Biochemist: Which surface of the target does this binder cover? The target is an SRPBCC family protein from Alphaproteobacteria, and the design is a 76-residue minibinder.

Target sequence: MPQIIVSVPIGEKSTDLWREIGSFGSVGRWHPMLTRVESEGDHEGCTRVAETHDGKRQTERLIEFAPNERFYRYRMEATAMPIRNYVGEFRIEDAPDHSSRVVWSAHFDLVSDEASGATDAVKSFLKAGLDHLASTHPPPPA

Starting binder: MFEFLKEYVKNYILNGKYAKDKEDGKRFIKEYKSLSEKEKEEFKKWYDENYGSILKYFFGIKSLEDFVEKIIKKFE

In silico complex, binder last:
């Protein structure tokens, strides 16, 4: 069962960063691969439909929204990828000197051994998002 | 070698919030078509090693050849 964890440091307080990017639908404003995200809201059971500029869509459903702890968990419902049981977690942790560590993780099952390329694709997607966030925010203090 | 072609593929993936420039798309087609068969094989290897999976699973683009055909249809 693949498990992916990616993280980046960002030189902004966790509460400020959460206000900016903590809503379920905000991923469409900061992730460079996404051109449109339609979100029902920040309640458990709400969906987001994330779209690339090629019009490919993935539907994800919020299963836990914890704004006081600055994380949310979601599952993937509609995907063409050869995976199942996908659960993702987006979390903003406190770090010293008014900075944050953004942690994005996922675990899932591959539907076959030949689907191992899907693990690389998911990892690259999460990393691309966090790398872009880091590039558009102040770096943490040295 | 292949600098613009590689940059175009990367921007196609990582600048998904912006429509691709028509002139960049036409330049991609022109430069790709100017490659020798050996150079196309080298570019395909880079594509498969770096971005093939993300384009396949998030964009539904099965191969470099499918990617090129998509760009041709869009801008040529």
């Amino acid at each position: 069962m693949p498990q992916i964890i990616v993280s980046v440091p960002i030189g902004e307080k966790s509460t400020d960063l959460w206000r900016e990017i903590g809503s379920f639908g905000s991923v469409g404003r900061w992730h460079p691969m996404l051109t449109r995200v339609e979100s029902e809201g920040d309640h458990e059971g709400c969906t987001r439909v994330a779209e690339t500029h090629d019009g490919k869509r993935q539907t994800e459903r919020l299963i836990e929204f914890a704004p006081n702890e600055r994380f949310y968990r979601y599952r993937m419902e509609a995907t063409a990828m050869p995976i199942r049981n996908y659960v993702g977690e987006f979390r903003i942790e406190d770090a010293p000197d008014h900075s944050s560590r953004v942690v994005w993780s996922a675990h899932f099952d591959l539907v076959s051994d030949e689907a191992s390329g899907a693990t690389d694709a998911v990892k690259s997607f999460l990393k691309a998002g966090l790398d872009h966030l880091a590039s558009t925010h102040p770096p943490p203090p040295a | 070698m292949f600098e613009f072609l590689k940059e175009y593929v990367k921007n196609y993936i990582l600048n998904g919030k912006y429509a691709k420039d028509k002139e960049d798309g036409k330049r991609f087609i022109k430069e790709y078509k100017s490659l020798s068969e050996k150079e196309k094989e080298e570019f395909k290897k880079w594509y498969d090693e770096n971005y093939g999976s993300i384009l396949k699973y998030f964009f539904g683009i099965k191969s470099l050849e499918d990617f090129v055909e998509k760009i041709i249809k869009k801008f040529e």

Structural biologist: It covers one face of a target helix, from Gly117 to Phe125, and nearby loops bearing Met33, His53, Asp54 and Met81. The binder's third helix supplies Ile54, Tyr57, Phe58 and Phe59, its first adds Tyr12 and Ile13, and its fourth adds Lys70. All structures and binding changes here are computed by a model that rates each variant's interface, and none is measured.

Biochemist: With the starting design as the reference, what does Ile54→Val/Phe58→Gly do?

Structural biologist: Ile54 rests against the target's Met33 and Ser124, and Phe58 against Met33, Met81, Ala121, Val122 and Phe125. Predicted binding is far weaker. The model cannot place the binder reliably. Lost hydrophobic surface and a helix loosened by glycine are plausible causes, but the two mutations cannot be separated.

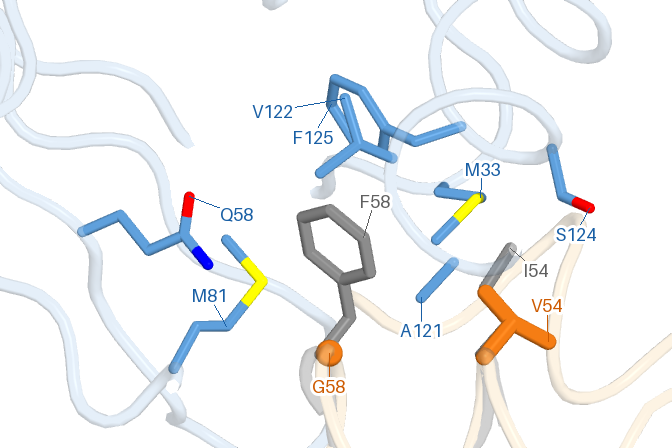
Ile54→Val/Phe58→Gly is laid onto the earlier design's pose, with old side chains gray, new ones orange, and target residues, including Met33, Met81 and Phe125, blue. These views use one predicted model apiece and draw its polar contacts as dashes; some don't hold up in repeat predictions, and the text doesn't count them.

Biochemist: What about Ser53→Asn, in the same helix?

Structural biologist: The serine only grazes the target's Gly117, Asp120 and Ala121. This variant scores above the reference and replaces it. Asparagine settles against Gly117 and Asp120 and hydrogen-bonds to the latter, so its longer reach probably explains the gain.

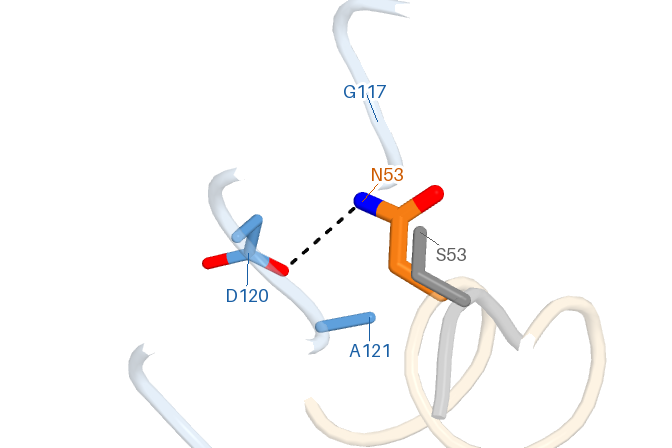
Ser53→Asn is shown beside target Gly117, Asp120 and Ala121.

Biochemist: And Asn15→Asp?

Structural biologist: This loop residue brushes the target's Pro32. The predicted effect is neutral, so Asn15 stays. Aspartate makes the same faint contact, and binder Asn53 picks up target Ala121 without evident benefit.

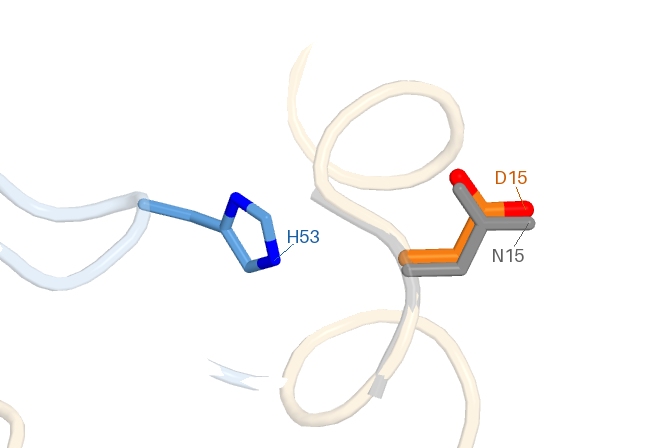
Asn15→Asp appears with target His53.

Biochemist: How does Ile13→Val/Lys20→Gln fare?

Structural biologist: Ile13 lies against target Met33, while Lys20, in a loop, hardly reaches target His53. The calculation favors the pair, which becomes the reference. Valine keeps the Met33 contact, glutamine remains peripheral, and binder Asn53 now meets target Ala121. These small shifts neither explain the gain nor show which mutation supplies it.

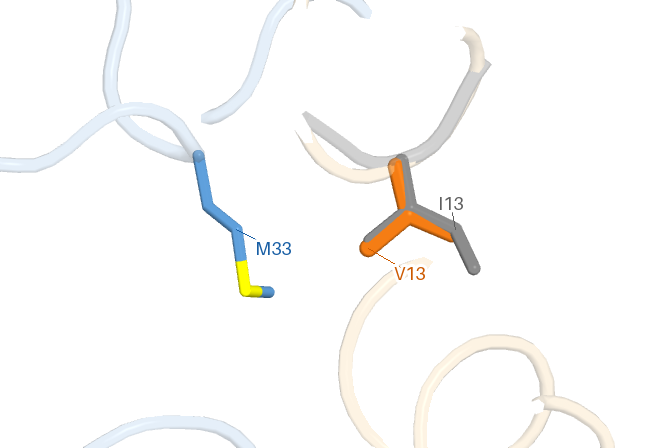
Ile13→Val is drawn next to target Met33.

Biochemist: What happens with Tyr12→Gln/Phe58→Leu?

Structural biologist: Tyr12 leans on the target's His53 and Asp54, hydrogen-bonding to the His53 backbone and to Asp54. Phe58 occupies the hydrophobic patch around target Met81 and Phe125. The variant scores far below the reference. Glutamine keeps only the backbone bond, leucine reaches just Met81 and Phe125, and binder Lys70 loses its salt bridge to Asp54. Either mutation could be responsible.

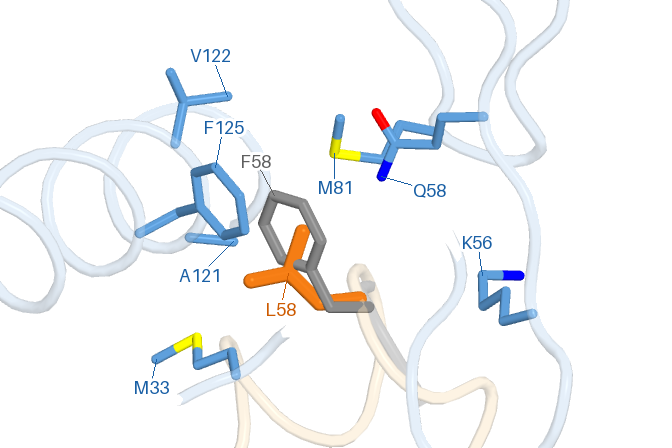
Phe58→Leu is shown among target residues including Met33, Met81 and Phe125.

Biochemist: And Tyr12→Arg/Phe59→Ile?

Structural biologist: Tyr12 has those same hydrogen bonds, and Phe59 touches the target's Met33, Thr52, His53 and Asp54. Predicted binding is weaker. Arginine forms a salt bridge with Asp54, but the tyrosine's contacts and binder Lys70's bridge disappear, and isoleucine touches only Asp54. The new charge pair may simply replace the old one, leaving both rings uncompensated.

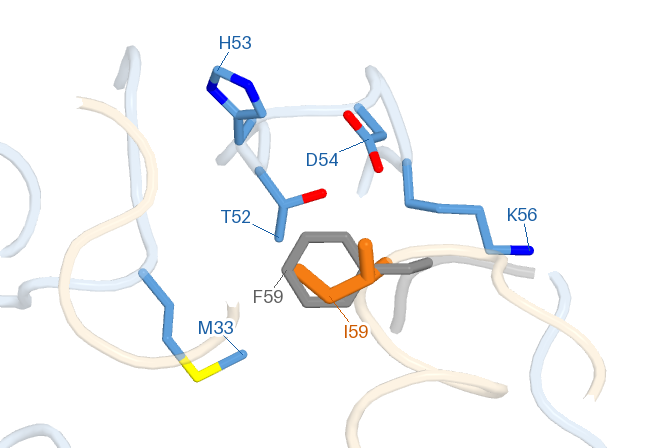
Phe59→Ile appears with target Met33, Thr52, His53, Asp54 and Lys56.

Biochemist: What does Asn53→Glu do?

Structural biologist: Asn53 contacts the target's Gly117, Asp120 and Ala121, with a hydrogen bond to Asp120. The predicted effect is strongly negative. Glutamate retains only Gly117. Its carboxylate cannot donate that hydrogen bond and is probably repelled by the aspartate.

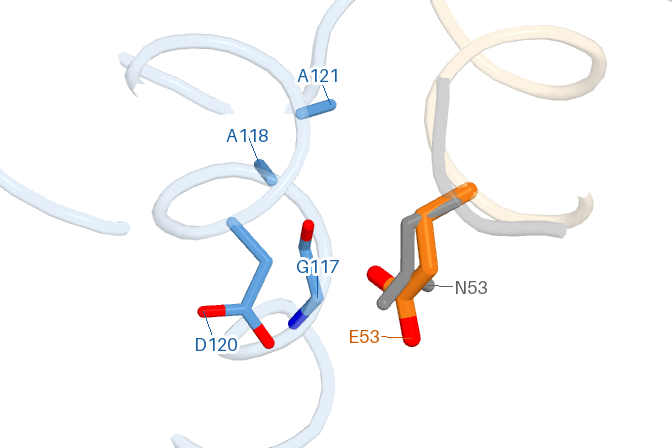
Asn53→Glu is drawn with target Gly117, Ala118, Asp120 and Ala121.

Biochemist: How about Phe59→Thr?

Structural biologist: The ring spans target Met33 and the stretch from Thr52 to Asp54. Replacing it is expected to hurt badly. Threonine touches only Asp54, and the hydrogen bonds from binder Tyr12 to target His53 and from binder Asn53 to target Asp120 vanish. The binder's Leu14 and Lys17 gain contacts, which suggests that the interface shifts without the ring's support.

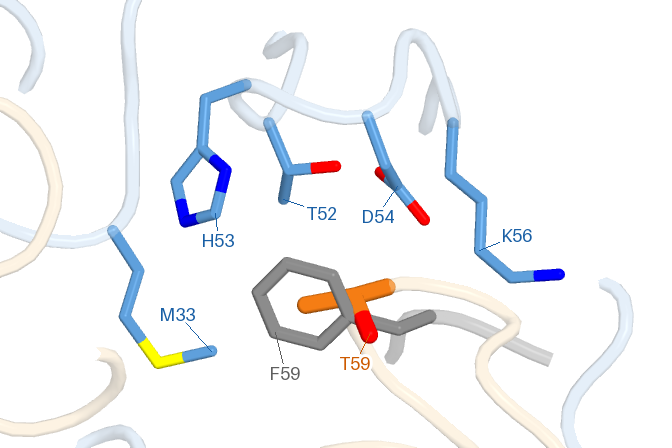
Phe59→Thr is shown near target Met33, Thr52 and Asp54.

Biochemist: And Phe58→Val?

Structural biologist: Phe58 touches the target's Met33, Met81, Ala121, Val122 and Phe125. Predicted binding is stronger, making this the new reference. Valine contacts only Phe125, which binder Ile54 now reaches too, while Tyr12, Asn53 and Phe59 of the binder each shed some packing. Perhaps the smaller side chain lets the helix seat more comfortably, though the contacts alone do not explain it. The earlier double mutations therefore do not establish a need for a ring here.

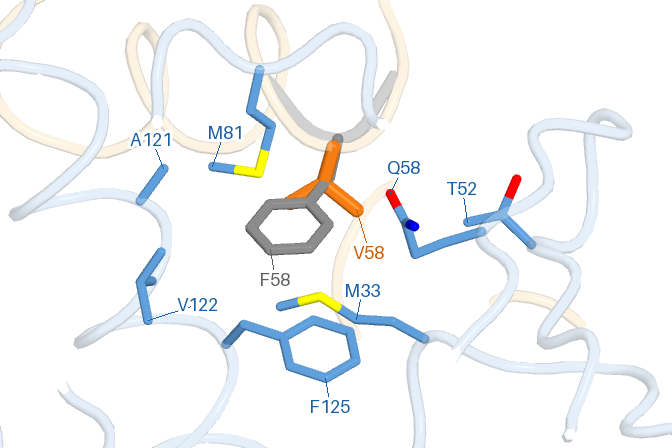
Phe58→Val appears among target residues including Met33, Met81, Ala121 and Phe125.

Biochemist: What does Ile54→Leu change?

Structural biologist: Ile54 now sits against the target's Met33, Ser124 and Phe125. The variant scores about level with the reference, so isoleucine stays. Leucine keeps those partners and adds Ala121, while binder Val58 trades Phe125 for Met33. The patch seems to accept either shape.

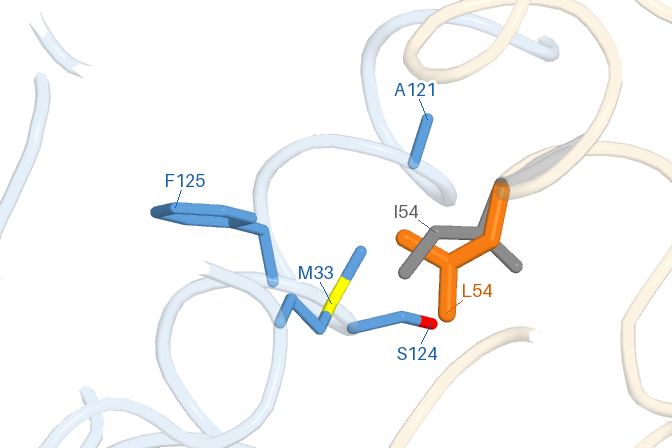
Ile54→Leu is drawn with target Met33, Ala121, Ser124 and Phe125.

Biochemist: What about Tyr12→Ala?

Structural biologist: The tyrosine rests on target His53 and hydrogen-bonds to its backbone and to Asp54. The calculation heavily disfavors alanine. It scarcely reaches His53, binder Lys70 loses Asp54 entirely, and binder Val58 parts from target Phe125. Tyrosine probably both grips this loop and holds it in position for the salt bridge.

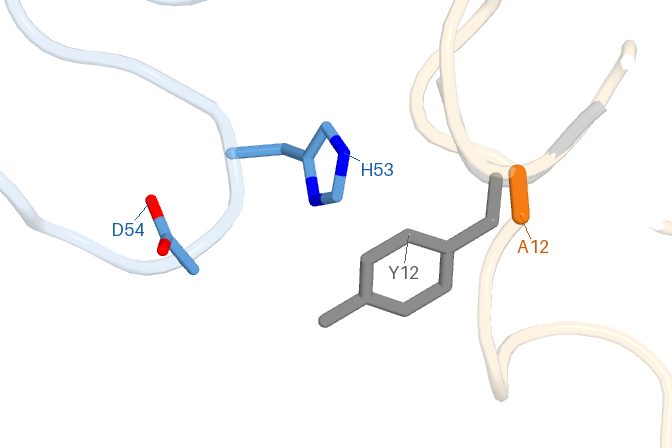
Tyr12→Ala is shown beside target His53 and Asp54.

Biochemist: And Phe59→His?

Structural biologist: In this reference, Phe59 lies against the target's Met33 and Thr52. Predicted binding is much weaker. Histidine hydrogen-bonds to target Asp54 but gives up both of those contacts, as isoleucine and threonine do. A polar bond apparently cannot replace nonpolar packing here, even when it comes from another ring.

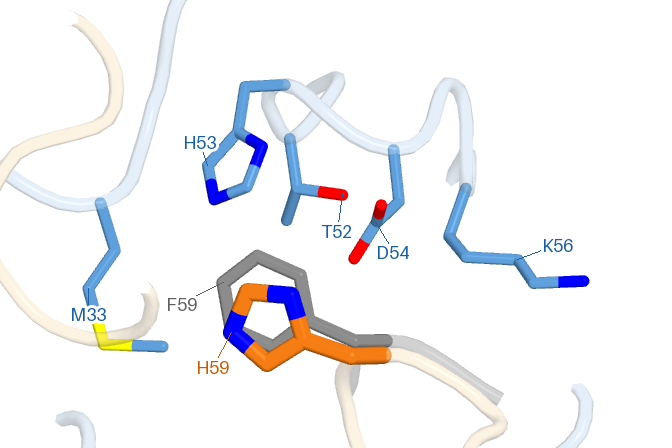
Phe59→His appears near target Met33, Thr52 and Asp54.

Biochemist: How does Asn15→Asp behave in the present reference?

Structural biologist: Asn15 still only skims target Pro32. Predicted binding is again essentially unchanged, and the mutation is not kept. Aspartate stays just as marginal, although binder Phe59 regains target Asp54. The position is probably too peripheral for its charge to matter.

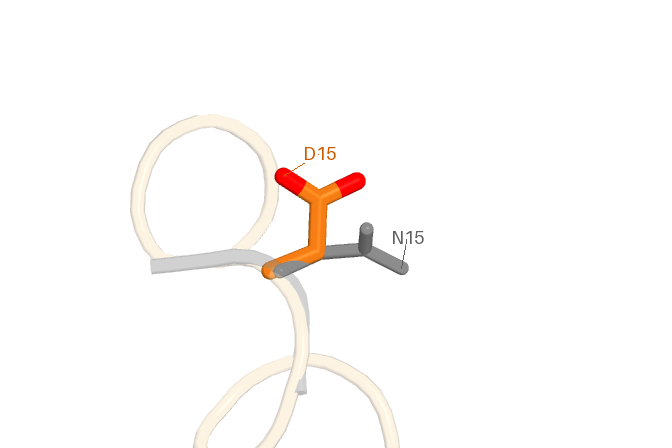
Asn15→Asp is shown with no target residue close enough to draw.

Biochemist: And its loop neighbour, with Gly16→Pro?

Structural biologist: The glycine makes glancing contact with the target's Pro32 and His53. The calculation has no clear preference, so glycine remains. Proline does rest against His53, but extra contact at this rim seems to add little.

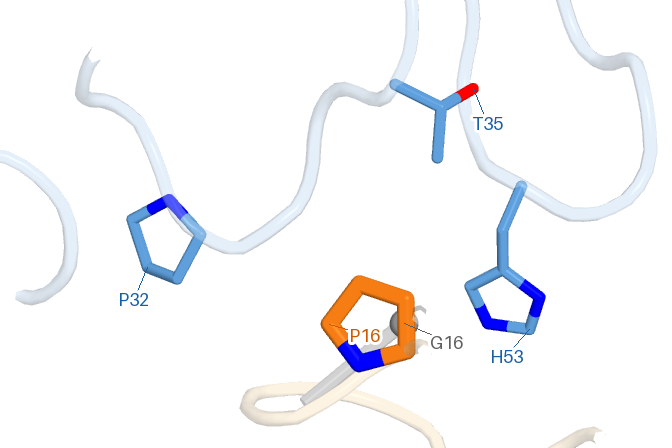
Gly16→Pro is drawn with target Pro32, Thr35 and His53.

Biochemist: What comes of Ile54→Met?

Structural biologist: Isoleucine's partners are still the target's Met33, Ser124 and Phe125. The mutation is expected neither to help nor to hurt, and the reference stands. Methionine keeps Met33 and Ser124, while both it and binder Val58 lose Phe125. Val58 meets Met33 instead, so the hydrophobic contacts can apparently rearrange at little cost.

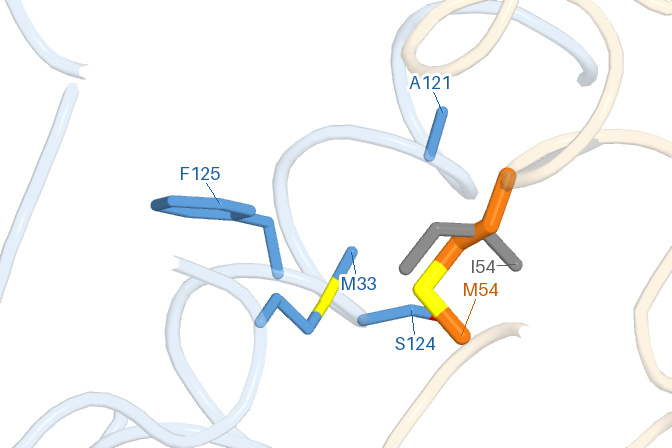
Ile54→Met appears with target Met33, Ala121, Ser124 and Phe125.

Biochemist: What about Gln20→Lys, which restores the starting residue?

Structural biologist: Gln20 is only just in touch with target His53. The variant scores about the same, and glutamine stays. Lysine finds no lasting partner on the target. This suggests that Val13 supplies the earlier gain from Ile13→Val/Lys20→Gln, though the background now differs at position 58.

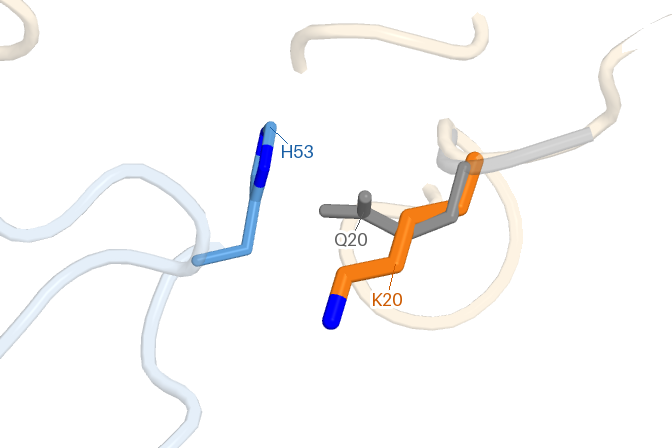
Gln20→Lys is shown with target His53.

Biochemist: And Gln20→Asn?

Structural biologist: The glutamine has only that slight contact with target His53. The predicted effect is negligible, and the reference is retained. The shorter amide makes no consistent contact, as one might expect of a position that contributes little.

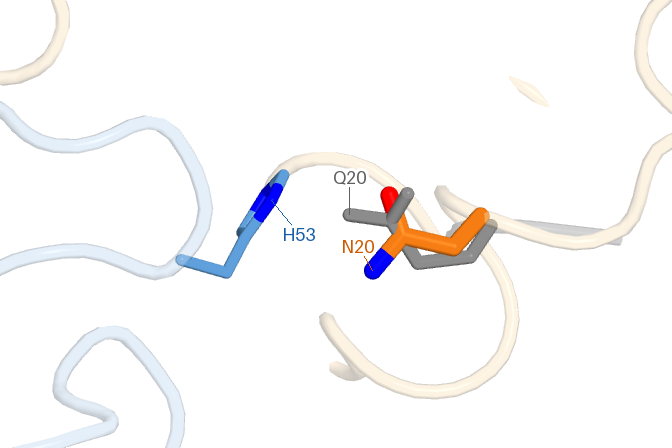
Gln20→Asn is drawn with target His53.

Biochemist: Which design comes out best overall?

Structural biologist: The one carrying Ile13→Val/Lys20→Gln/Ser53→Asn/Phe58→Val. Its predicted binding is far stronger than the starting design's, and the model is confident of its interface.

Final binder: MFEFLKEYVKNYVLNGKYAQDKEDGKRFIKEYKSLSEKEKEEFKKWYDENYGNILKYVFGIKSLEDFVEKIIKKFE

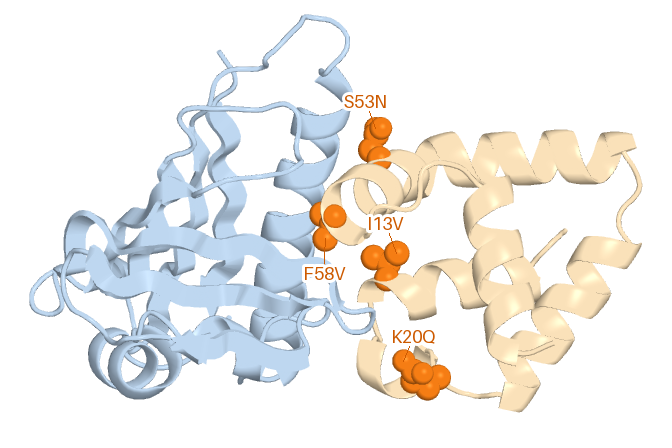
The whole final complex is shown with the target pale blue, the binder pale orange, and side chains that differ from the start as orange spheres.

Biochemist: So what does this target want from a binder?

Structural biologist: The predictions favor two aromatic anchors on the binder: tyrosine at 12, hydrogen-bonding to the target's His53 and Asp54, and phenylalanine at 59, covering the target's Met33 and Thr52. At binder position 53 they favor asparagine, a neutral donor that reaches target Asp120.

Around target Met33 and Phe125, they favor modest hydrophobic side chains: valine at 58, probably valine at 13, and isoleucine, leucine or methionine at 54. Binder Tyr57 covers the region around target Met81 and Ala118, and binder Lys70 pairs with target Asp54, though neither is tested by mutation. The binder's loop positions 15, 16 and 20 tolerate the changes tried.

The calculations argue against an acid facing Asp120, a small or polar residue at 59, stripping the side chain from 12, or combining glycine at 58 with valine at 54. They also give no automatic reward for extra contacts, since position 58 does better with a side chain that touches less of the target.